A nanobody against Cerasicoccus ACP phosphodiesterase

The starting design is a nanobody that lies against a mostly helical surface of ACP phosphodiesterase from Cerasicoccus, using CDR2, CDR3 and part of its framework. Every structure and outcome here is computed, and no binding has been measured.

Target sequence: MNWLAHVTLSPPNCEMQLGNLLADLLKGRKWPEMSDDLSAGIKLHYRIDHYTDSHELWKRSCRRLSERGYLRGVVIDVVYDHFLTKHWMNFATQSMRDFLDDFYVETEQHTEGLPDDARAFVESLVESDRLGRYGDPKSIHLAMARIDERLSERIRRRETMTQYIPLLVDAYDGIEEDFLEFFPQLMAHANAAEEPKAMFC

Starting nanobody: EVQLQESGGGLVQAGGSLRLSCAASGSSISNLNMGWYRQAPGKQREVVAVILSDGFTSYVDSVKGRFTISRDNAKNTVYLQMNSLKPEDTAVYYCNVVRFGSRTNAEWGKGTLVTVSS

Predicted structure:
């Protein structure tokens, strides 16, 4: 799953949401001021990705896109965030705009304790409303192009995200069907592992 | 806040059937997404089936075609019909609300034990 799904699958706790959003960028870093909630968010990120990457529906979506490909899983994760936006009201009672605005407001109070690169990433993501842009089909192309700008030269020589766009056009409806069946199971999985801190006190 | 109680578990032979019930009280489940989970001894609790508030259902592969999740909003109850039971279905079964952006910590009931003998 990509950034939007990671934020939405977290409990409504800004530090858990940030830990889930930032897990890959943080690369296992720890620091003295790191909260338990941020650490819990990072753990939830890897649980979500492990469940997703091993799931037959996600694997089927990858195969619909291409039989082989180094980046095809990253493409599906971006496309799943698009379908989460498109089908938002099937899963949530709060509008996506209100959800994101609440998250963005809360992040302003929780970025000071982050490493500099993580803080800059979150500030840029909030300022550009990056999570709110997945709903427009044109924004899938833009999201893929943004990822291509960050690829290493070694990866870029093999393939790019944007090379998958013609294949995605053909596979779009099948991937949408897979997402709609998959995402309820992912929500339930994310809920199953939660342990409220208050229960131990 | 909704309170949930699981029932309907028991001992059954392989190939048999059971129907689990999840009775809700305190508030209506009609606008809630609901799920059944199971936990086998020594394993993590796992999702089995989900029913969305609009009636859409989703099943993990291991139970697809054998289990049916349903809801009766008038009775404030969710069901799990389990057919063609196998020994690997032996677990404690739990129901819960499936949250999206939830603001409350989830509590788990005692569950209902299903034992499938060969």
């Amino acid at each position: 799953m990509n950034w939007l799904a990671h934020v939405t699958l977290s409990p409504p706790n800004c530090e858990m949401q940030l830990g889930n959003l930032l897990a890959d960028l943080l690369k296992g870093r720890k620091w003295p001021e790191m909260s338990d909630d941020l650490s819990a968010g990072i753990k939830l990120h890897y649980r979500i990705d492990h469940y997703t990457d091993s799931h037959e529906l996600w694997k089927r979506s990858c195969r619909r896109l291409s039989e082989r490909g180094y980046l095809r899983g990253v493409v599906i994760d971006v496309v799943y965030d698009h379908f989460l936006t498109k089908h938002w009201m099937n899963f949530a009672t709060q509008s996506m705009r209100d959800f994101l605005d609440d998250f963005y407001v809360e992040t302003e109070q929780h970025t000071e304790g982050l490493p500099d690169d993580a803080r800059a990433f979150v500030e840029s993501l909030v300022e550009s409303d990056r999570l709110g842009r997945y709903g427009d089909p044109k924004s899938i192309h833009l999201a893929m192009a943004r990822i291509d700008e960050r690829l290493s030269e070694r990866i870029r020589r093999r393939e790019t995200m944007t090379q998958y766009i013609p294949l995605l056009v053909d596979a779009y409806d099948g991937i949408e069907e897979d997402f709609l069946e998959f995402f309820p199971q992912l929500m339930a999985h994310a809920n199953a592992a939660e342990e409220p801190k208050a229960m131990f006190c | 806040e909704v309170q949930l109680q699981e029932s309907g578990g028991g001992l059954v032979q392989a190939g048999g059937s059971l129907r689990l019930s999840c009775a809700a009280s305190g508030s209506s489940i009609s606008n809630l997404n609901m799920g059944w989970y199971r936990q086998a001894p020594g394993k993590q609790r796992e999702v089995v089936a989900v029913i969305l508030s609009d009636g859409f259902t989703s099943y993990v592969d291991s139970v697809k075609g054998r289990f049916t999740i349903s809801r009766d909003n008038a009775k404030n109850t969710v069901y799990l019909q389990m057919n063609s039971l196998k020994p690997e279905d032996t677990a404690v079964y739990y129901c819960n609300v499936v949250r999206f952006g939830s603001r409350t910590n989830a509590e788990w009931g005692k569950g209902t034990l299903v034992t499938v003998s060969s």

Residues are numbered sequentially along each chain, not by an antibody scheme. The binder's Y37, V47, V50 and V98 cover the target helix around P184 and A188, while binder K64 forms a salt bridge with target E181. Binder F100 reaches into a largely hydrophobic pocket. This is the first working design.

Binder A106, in CDR3, makes no lasting target contact. Is complex formation favoured or disfavoured by A to D at position 106? It is predicted to be disfavoured. The model cannot place the variant reliably, and no lost contact at this position explains why.

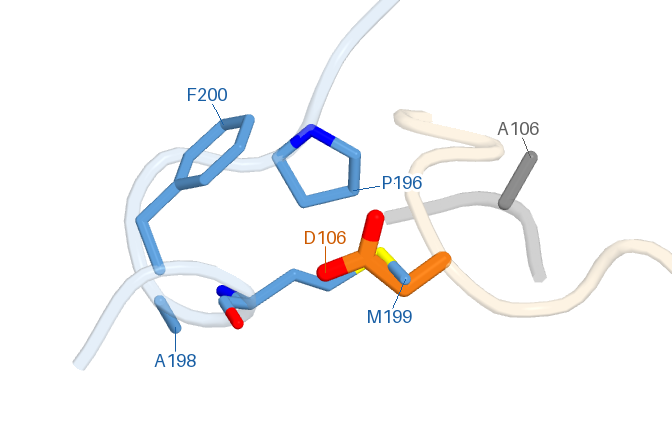
Overlay of A to D at 106 near target P196, A198, M199 and F200, with the old side chain gray, the new orange and the target blue. These views use one predicted model apiece and draw its polar contacts as dashes; some don't hold up in repeat predictions, and the text doesn't count them.

Binder S58, in CDR2, hydrogen-bonds to target Q185 and the E181 backbone and rests against P184. Binder R99, in CDR3, bonds through its backbone to target N191. What is the expected outcome of S to N at position 58 with R to H at position 99? Probably much weaker binding. No dependable pose emerges, and either mutation could be responsible.

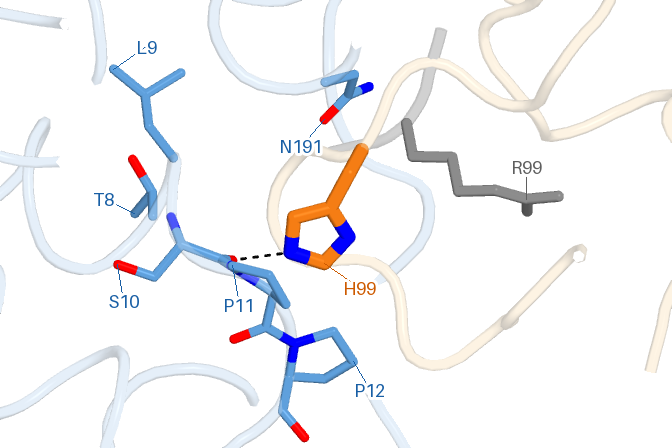
R to H at 99 near target T8 to P12 and N191.

Is R to N at position 99 alone, the site of that backbone bond, worth pursuing? No, predicted binding is far worse, with no settled pose. Asparagine could make the same backbone bond, so the contacts leave this unexplained. Arginine may support the loop's shape or supply useful charge.

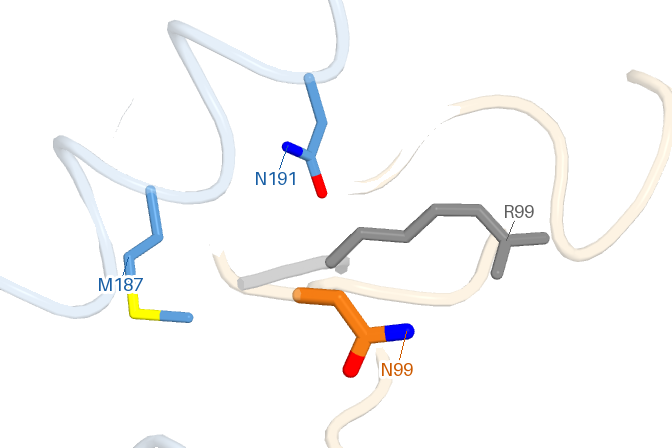
R to N at 99 near target M187 and N191.

Binder L52, in CDR2, lies against target F91 and P184, while binder N105, in CDR3, has no regular contact. Does L to F at position 52 with N to Q at position 105 hurt or help? It is predicted to hurt badly, leaving the pose uncertain. A ring may be too bulky at 52, though neither mutation is isolated.

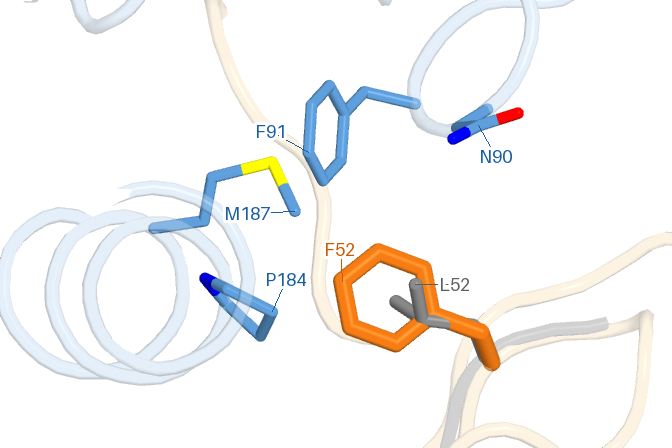
Overlay of L to F at 52 near target N90, F91, P184 and M187.

Binder F56, in CDR2, covers target L180, E181 and P184, and binder S102, in CDR3, grazes target P12. Would F to W at position 56 with S to V at position 102 change binding? Yes, it is predicted to strengthen, and this becomes the working design. Tryptophan rests on L180 and hydrogen-bonds to its backbone, which phenylalanine cannot do, while valine still only grazes P12. The new bond may help, but the credit cannot be divided.

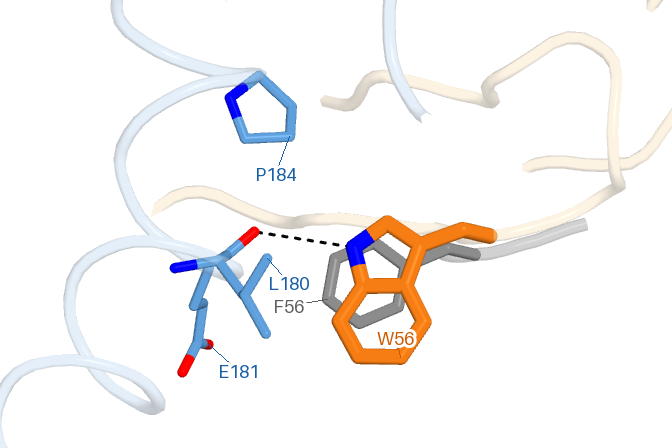
F to W at 56 beside target L180, E181 and P184.

Binder W56 bonds to target L180, and binder F100 sits among target T8, L84, W88, F91, A92, F183 and M187. Do W to I at position 56 and F to W at position 100 favour the complex? The model strongly disfavours it and finds no reliable pose. Tryptophan may overfill the pocket, and isoleucine cannot keep the side-chain bond.

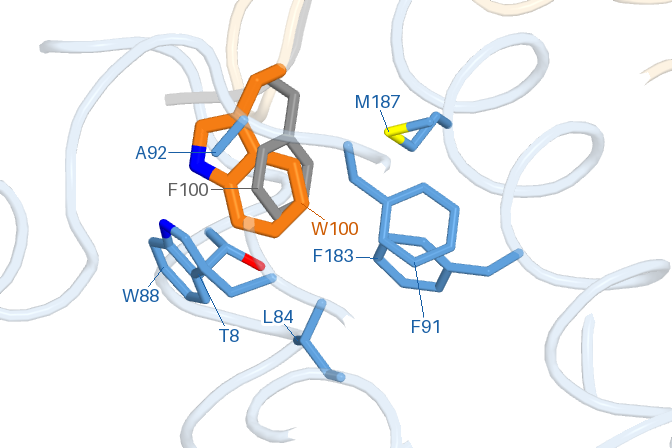
F to W at 100 among target T8, W88, F91, F183 and M187.

In the working design, binder N33, in CDR1, hydrogen-bonds to the target F91 backbone. What should we expect from N to M at position 33? Probably diminished binding. Methionine gives up that bond to lie against target P184 and M187. Binder L52 also loses target F91, binder W56 its bond to L180, and binder R99 a salt bridge to target E194, suggesting that the longer chain unsettles the fit.

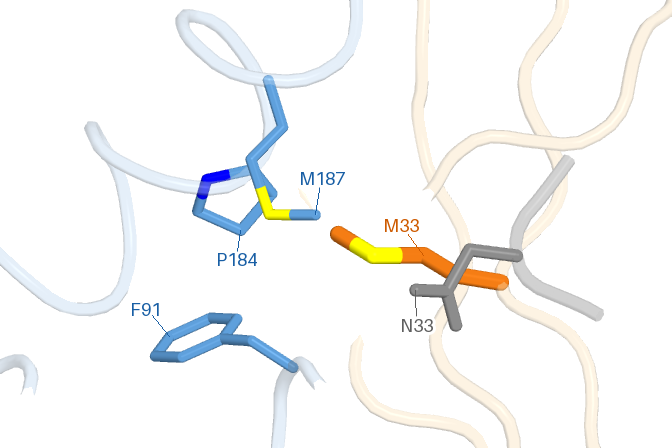
N to M at 33 near target F91, P184 and M187.

Binder S58 sits against target E181, P184 and Q185, and binder V97, in CDR3, brushes target N191. Is S to Q at position 58 with V to A at position 97 worth pursuing? No, modelled binding is much worse and the placement is unreliable. Glutamine may be too long for serine's close bonds, although alanine could also disturb the loop's base.

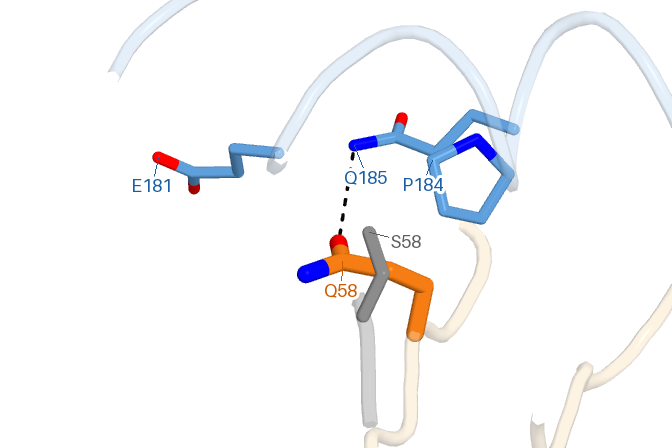
S to Q at 58 near target E181, P184 and Q185.

Binder F100 occupies the pocket lined by target W88, F91 and F183. Does F to L at position 100 hurt or help? It is predicted to help, and the mutation is kept. Leucine trades target L84 for L9 and retains the other pocket contacts, though binder R99 loses its salt bridge to target E194. The pocket seems to accept a smaller, flexible hydrophobe more comfortably than a ring.

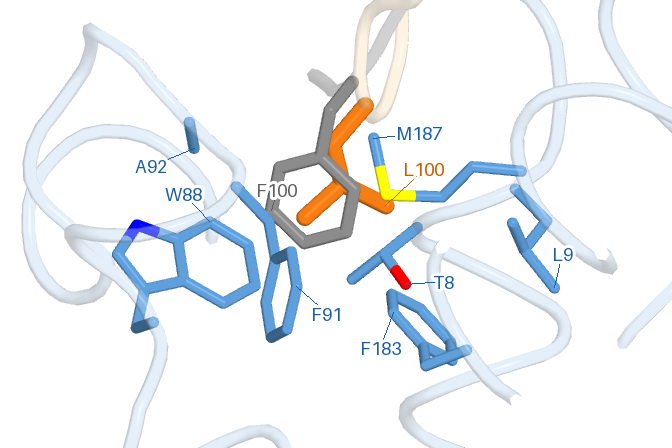
F to L at 100 among target T8, L9, W88, F91 and M187.

Binder N105 has no steady partner on the target. Would N to P at position 105 make any difference? Yes, binding is computed to be stronger, and proline joins the working design. It rests against target N191, and binder T104 gains a backbone-to-backbone bond with that residue. Proline's restricted backbone may hold CDR3 in a suitable shape.

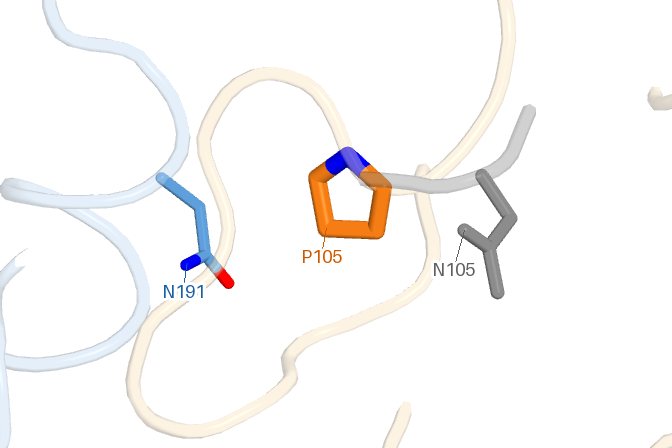
Overlay of N to P at 105 beside target N191.

Binder S53, in CDR2, makes no lasting contact, while binder T104 has that bond to target N191. Do S to K at position 53 and T to S at position 104 favour or disfavour the complex? They are predicted to favour it, and both carry forward. Lysine lies along target N90 and hydrogen-bonds to the M89 and A92 backbones, while binder L52 regains target F91. Serine only skims N191. Lysine looks the likelier contributor, since its amine suits exposed carbonyls at a helix end, but it is not tested alone.

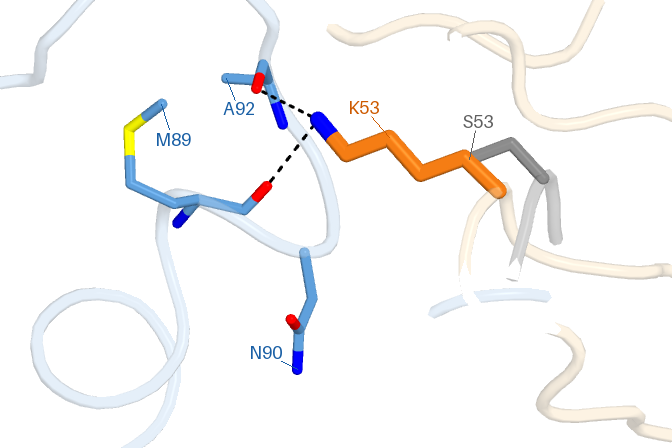
S to K at 53 beside target M89, N90 and A92.

Binder W56 bonds to target L180, and binder R103, in CDR3, lightly touches a patch including target P11, N191 and E194. What is expected of W to F at position 56 with R to S at position 103? Probably unchanged binding, so the working design stays. Phenylalanine loses the bond but covers target L180 and E181, and serine remains peripheral. Either ring may suffice at 56, unless the mutations offset each other.

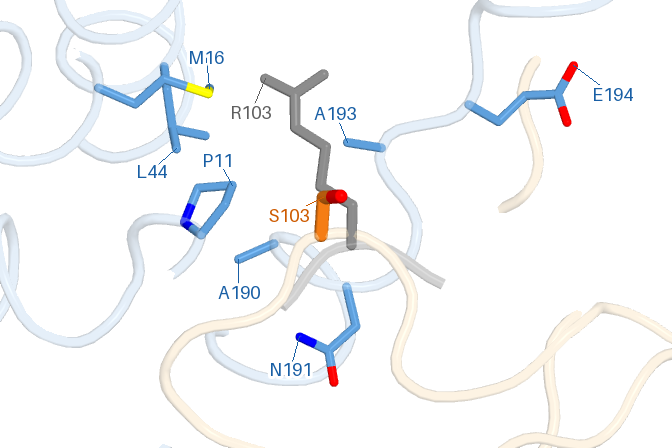
R to S at 103 near target P11, N191, A193 and E194.

Binder N33 now bonds to the target N90 backbone, and binder L52 contacts target F91 and P184. Is N to R at position 33 with L to E at position 52 worth pursuing? No, it is predicted to bind worse. Arginine keeps the bond and reaches target M187, but glutamate scarcely meets P184, and binder K53 and W56 lose their bonds to the target backbone. A charge probably suits the greasy patch at 52 poorly, though arginine's bulk may also matter.

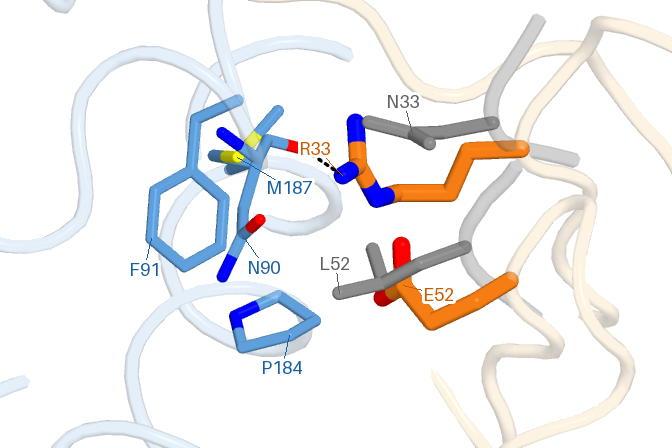
N to R at 33 and L to E at 52 near target N90, F91, P184 and M187.

Binder N33 bonds to target N90, and binder V102 now bonds through its backbone to target N191. Does N to T at position 33 with V to L at position 102 hurt or help? In the model it hurts. Both bonds give way to glancing contacts. Threonine may be too short to reach, and leucine may shift the loop.

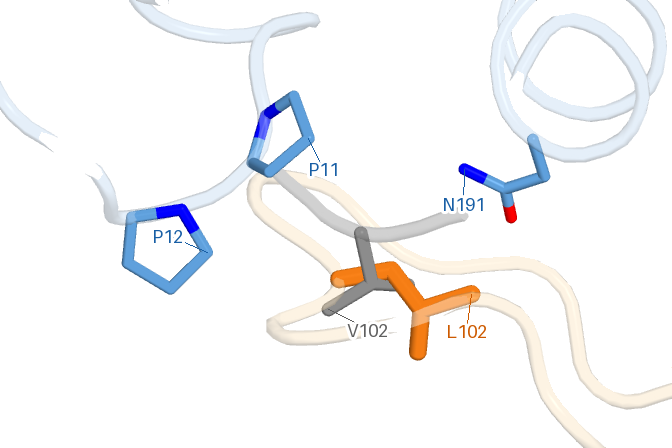
V to L at 102 near target P11, P12 and N191.

Binder Y59, in CDR2, bonds through its backbone to target Q185. Would Y to V at position 59 alter binding? No, the prediction is essentially the same, and tyrosine stays. The bond survives and binder V60 gains contact with Q185, so the ring appears dispensable.

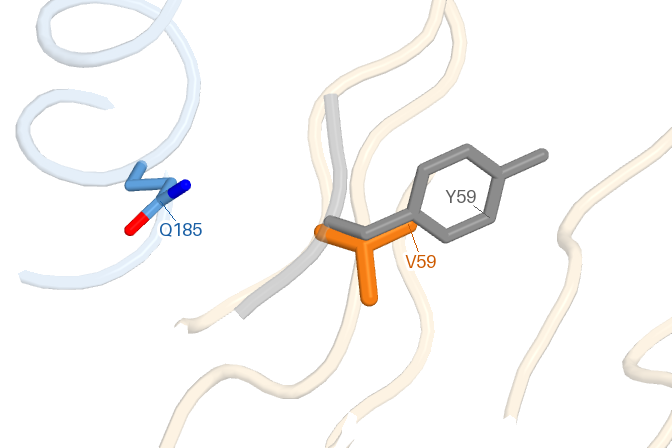
Y to V at 59 beside target Q185.

Binder L100 fills the pocket, and binder V102 bonds to target N191. Are L to V at position 100 and V to T at position 102 favoured or disfavoured? Neither, by prediction, and they are not adopted. Valine loses target W88 and F183, while threonine bonds to target Q94 in place of N191. That new bond may offset the shallower packing.

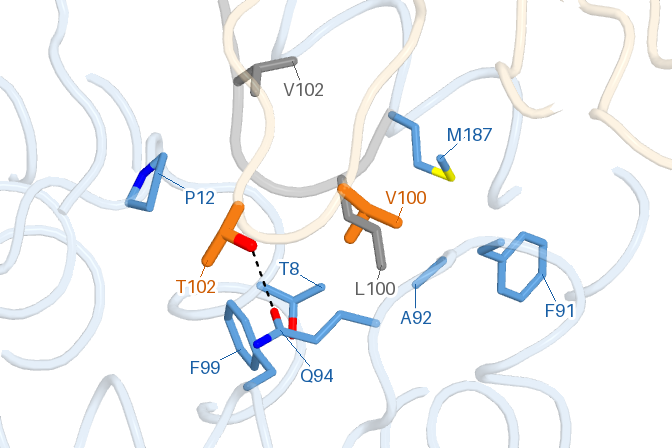
L to V at 100 and V to T at 102 near target T8, F91, A92, Q94 and M187.

Binder K53 bonds to the target M89 and A92 backbones, and binder S58 to target E181 and Q185. What is the expected outcome of K to N at position 53 with S to A at position 58? Probably greatly diminished binding. Asparagine makes no lasting contact, alanine keeps only target P184, and binder L100 loses target T8. Removing polar anchors at both sites plausibly explains the drop.

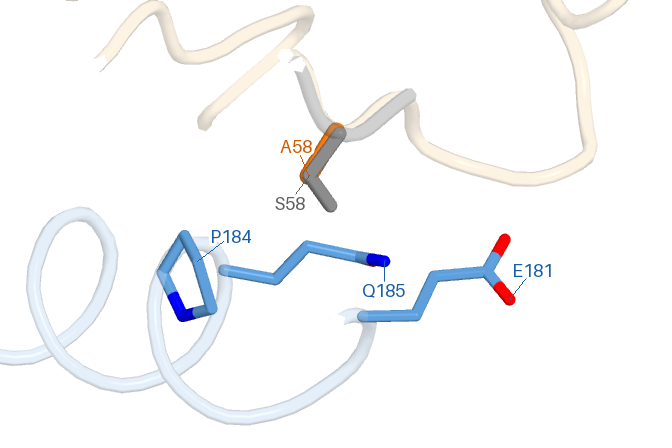
S to A at 58 beside target E181, P184 and Q185.

The best design overall is the working design, carrying K53, W56, L100, V102, S104 and P105. Its interface is confidently modelled, and it is predicted to bind far better than the start.

Final nanobody: EVQLQESGGGLVQAGGSLRLSCAASGSSISNLNMGWYRQAPGKQREVVAVILKDGWTSYVDSVKGRFTISRDNAKNTVYLQMNSLKPEDTAVYYCNVVRLGVRSPAEWGKGTLVTVSS

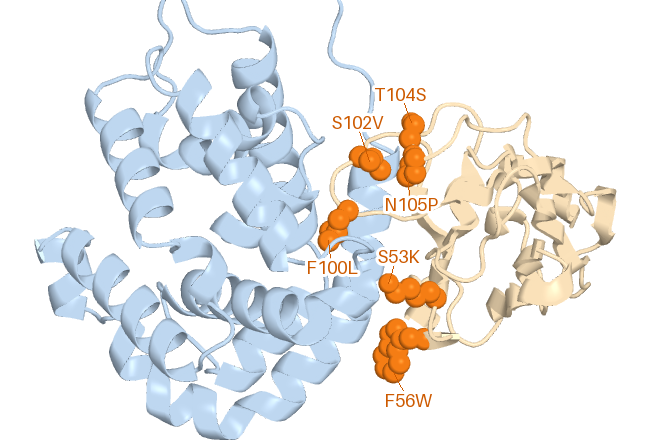
The final complex, with the target pale blue, the binder pale orange and the changed side chains as orange spheres.

Against this target, the predictions favour a medium aliphatic side chain at binder position 100 for the pocket around target W88, F91 and M187, and proline at 105 beside target N191. They favour asparagine at 33 and arginine at 99. Evidence from paired mutations also points to leucine at 52, lysine at 53 for the backbone around target M89 to A92, an aromatic ring at 56 over target L180, and serine at 58 against target E181 and Q185. Binder Y37, V47, V50, K64 and V98 complete the helix contact but are untested, while 59 and perhaps 103 look tolerant. The predictions argue against methionine at 33, asparagine at 99 and aspartate at 106, and less certainly against bulk or negative charge at 52, replacing serine at 58, and tryptophan at 100.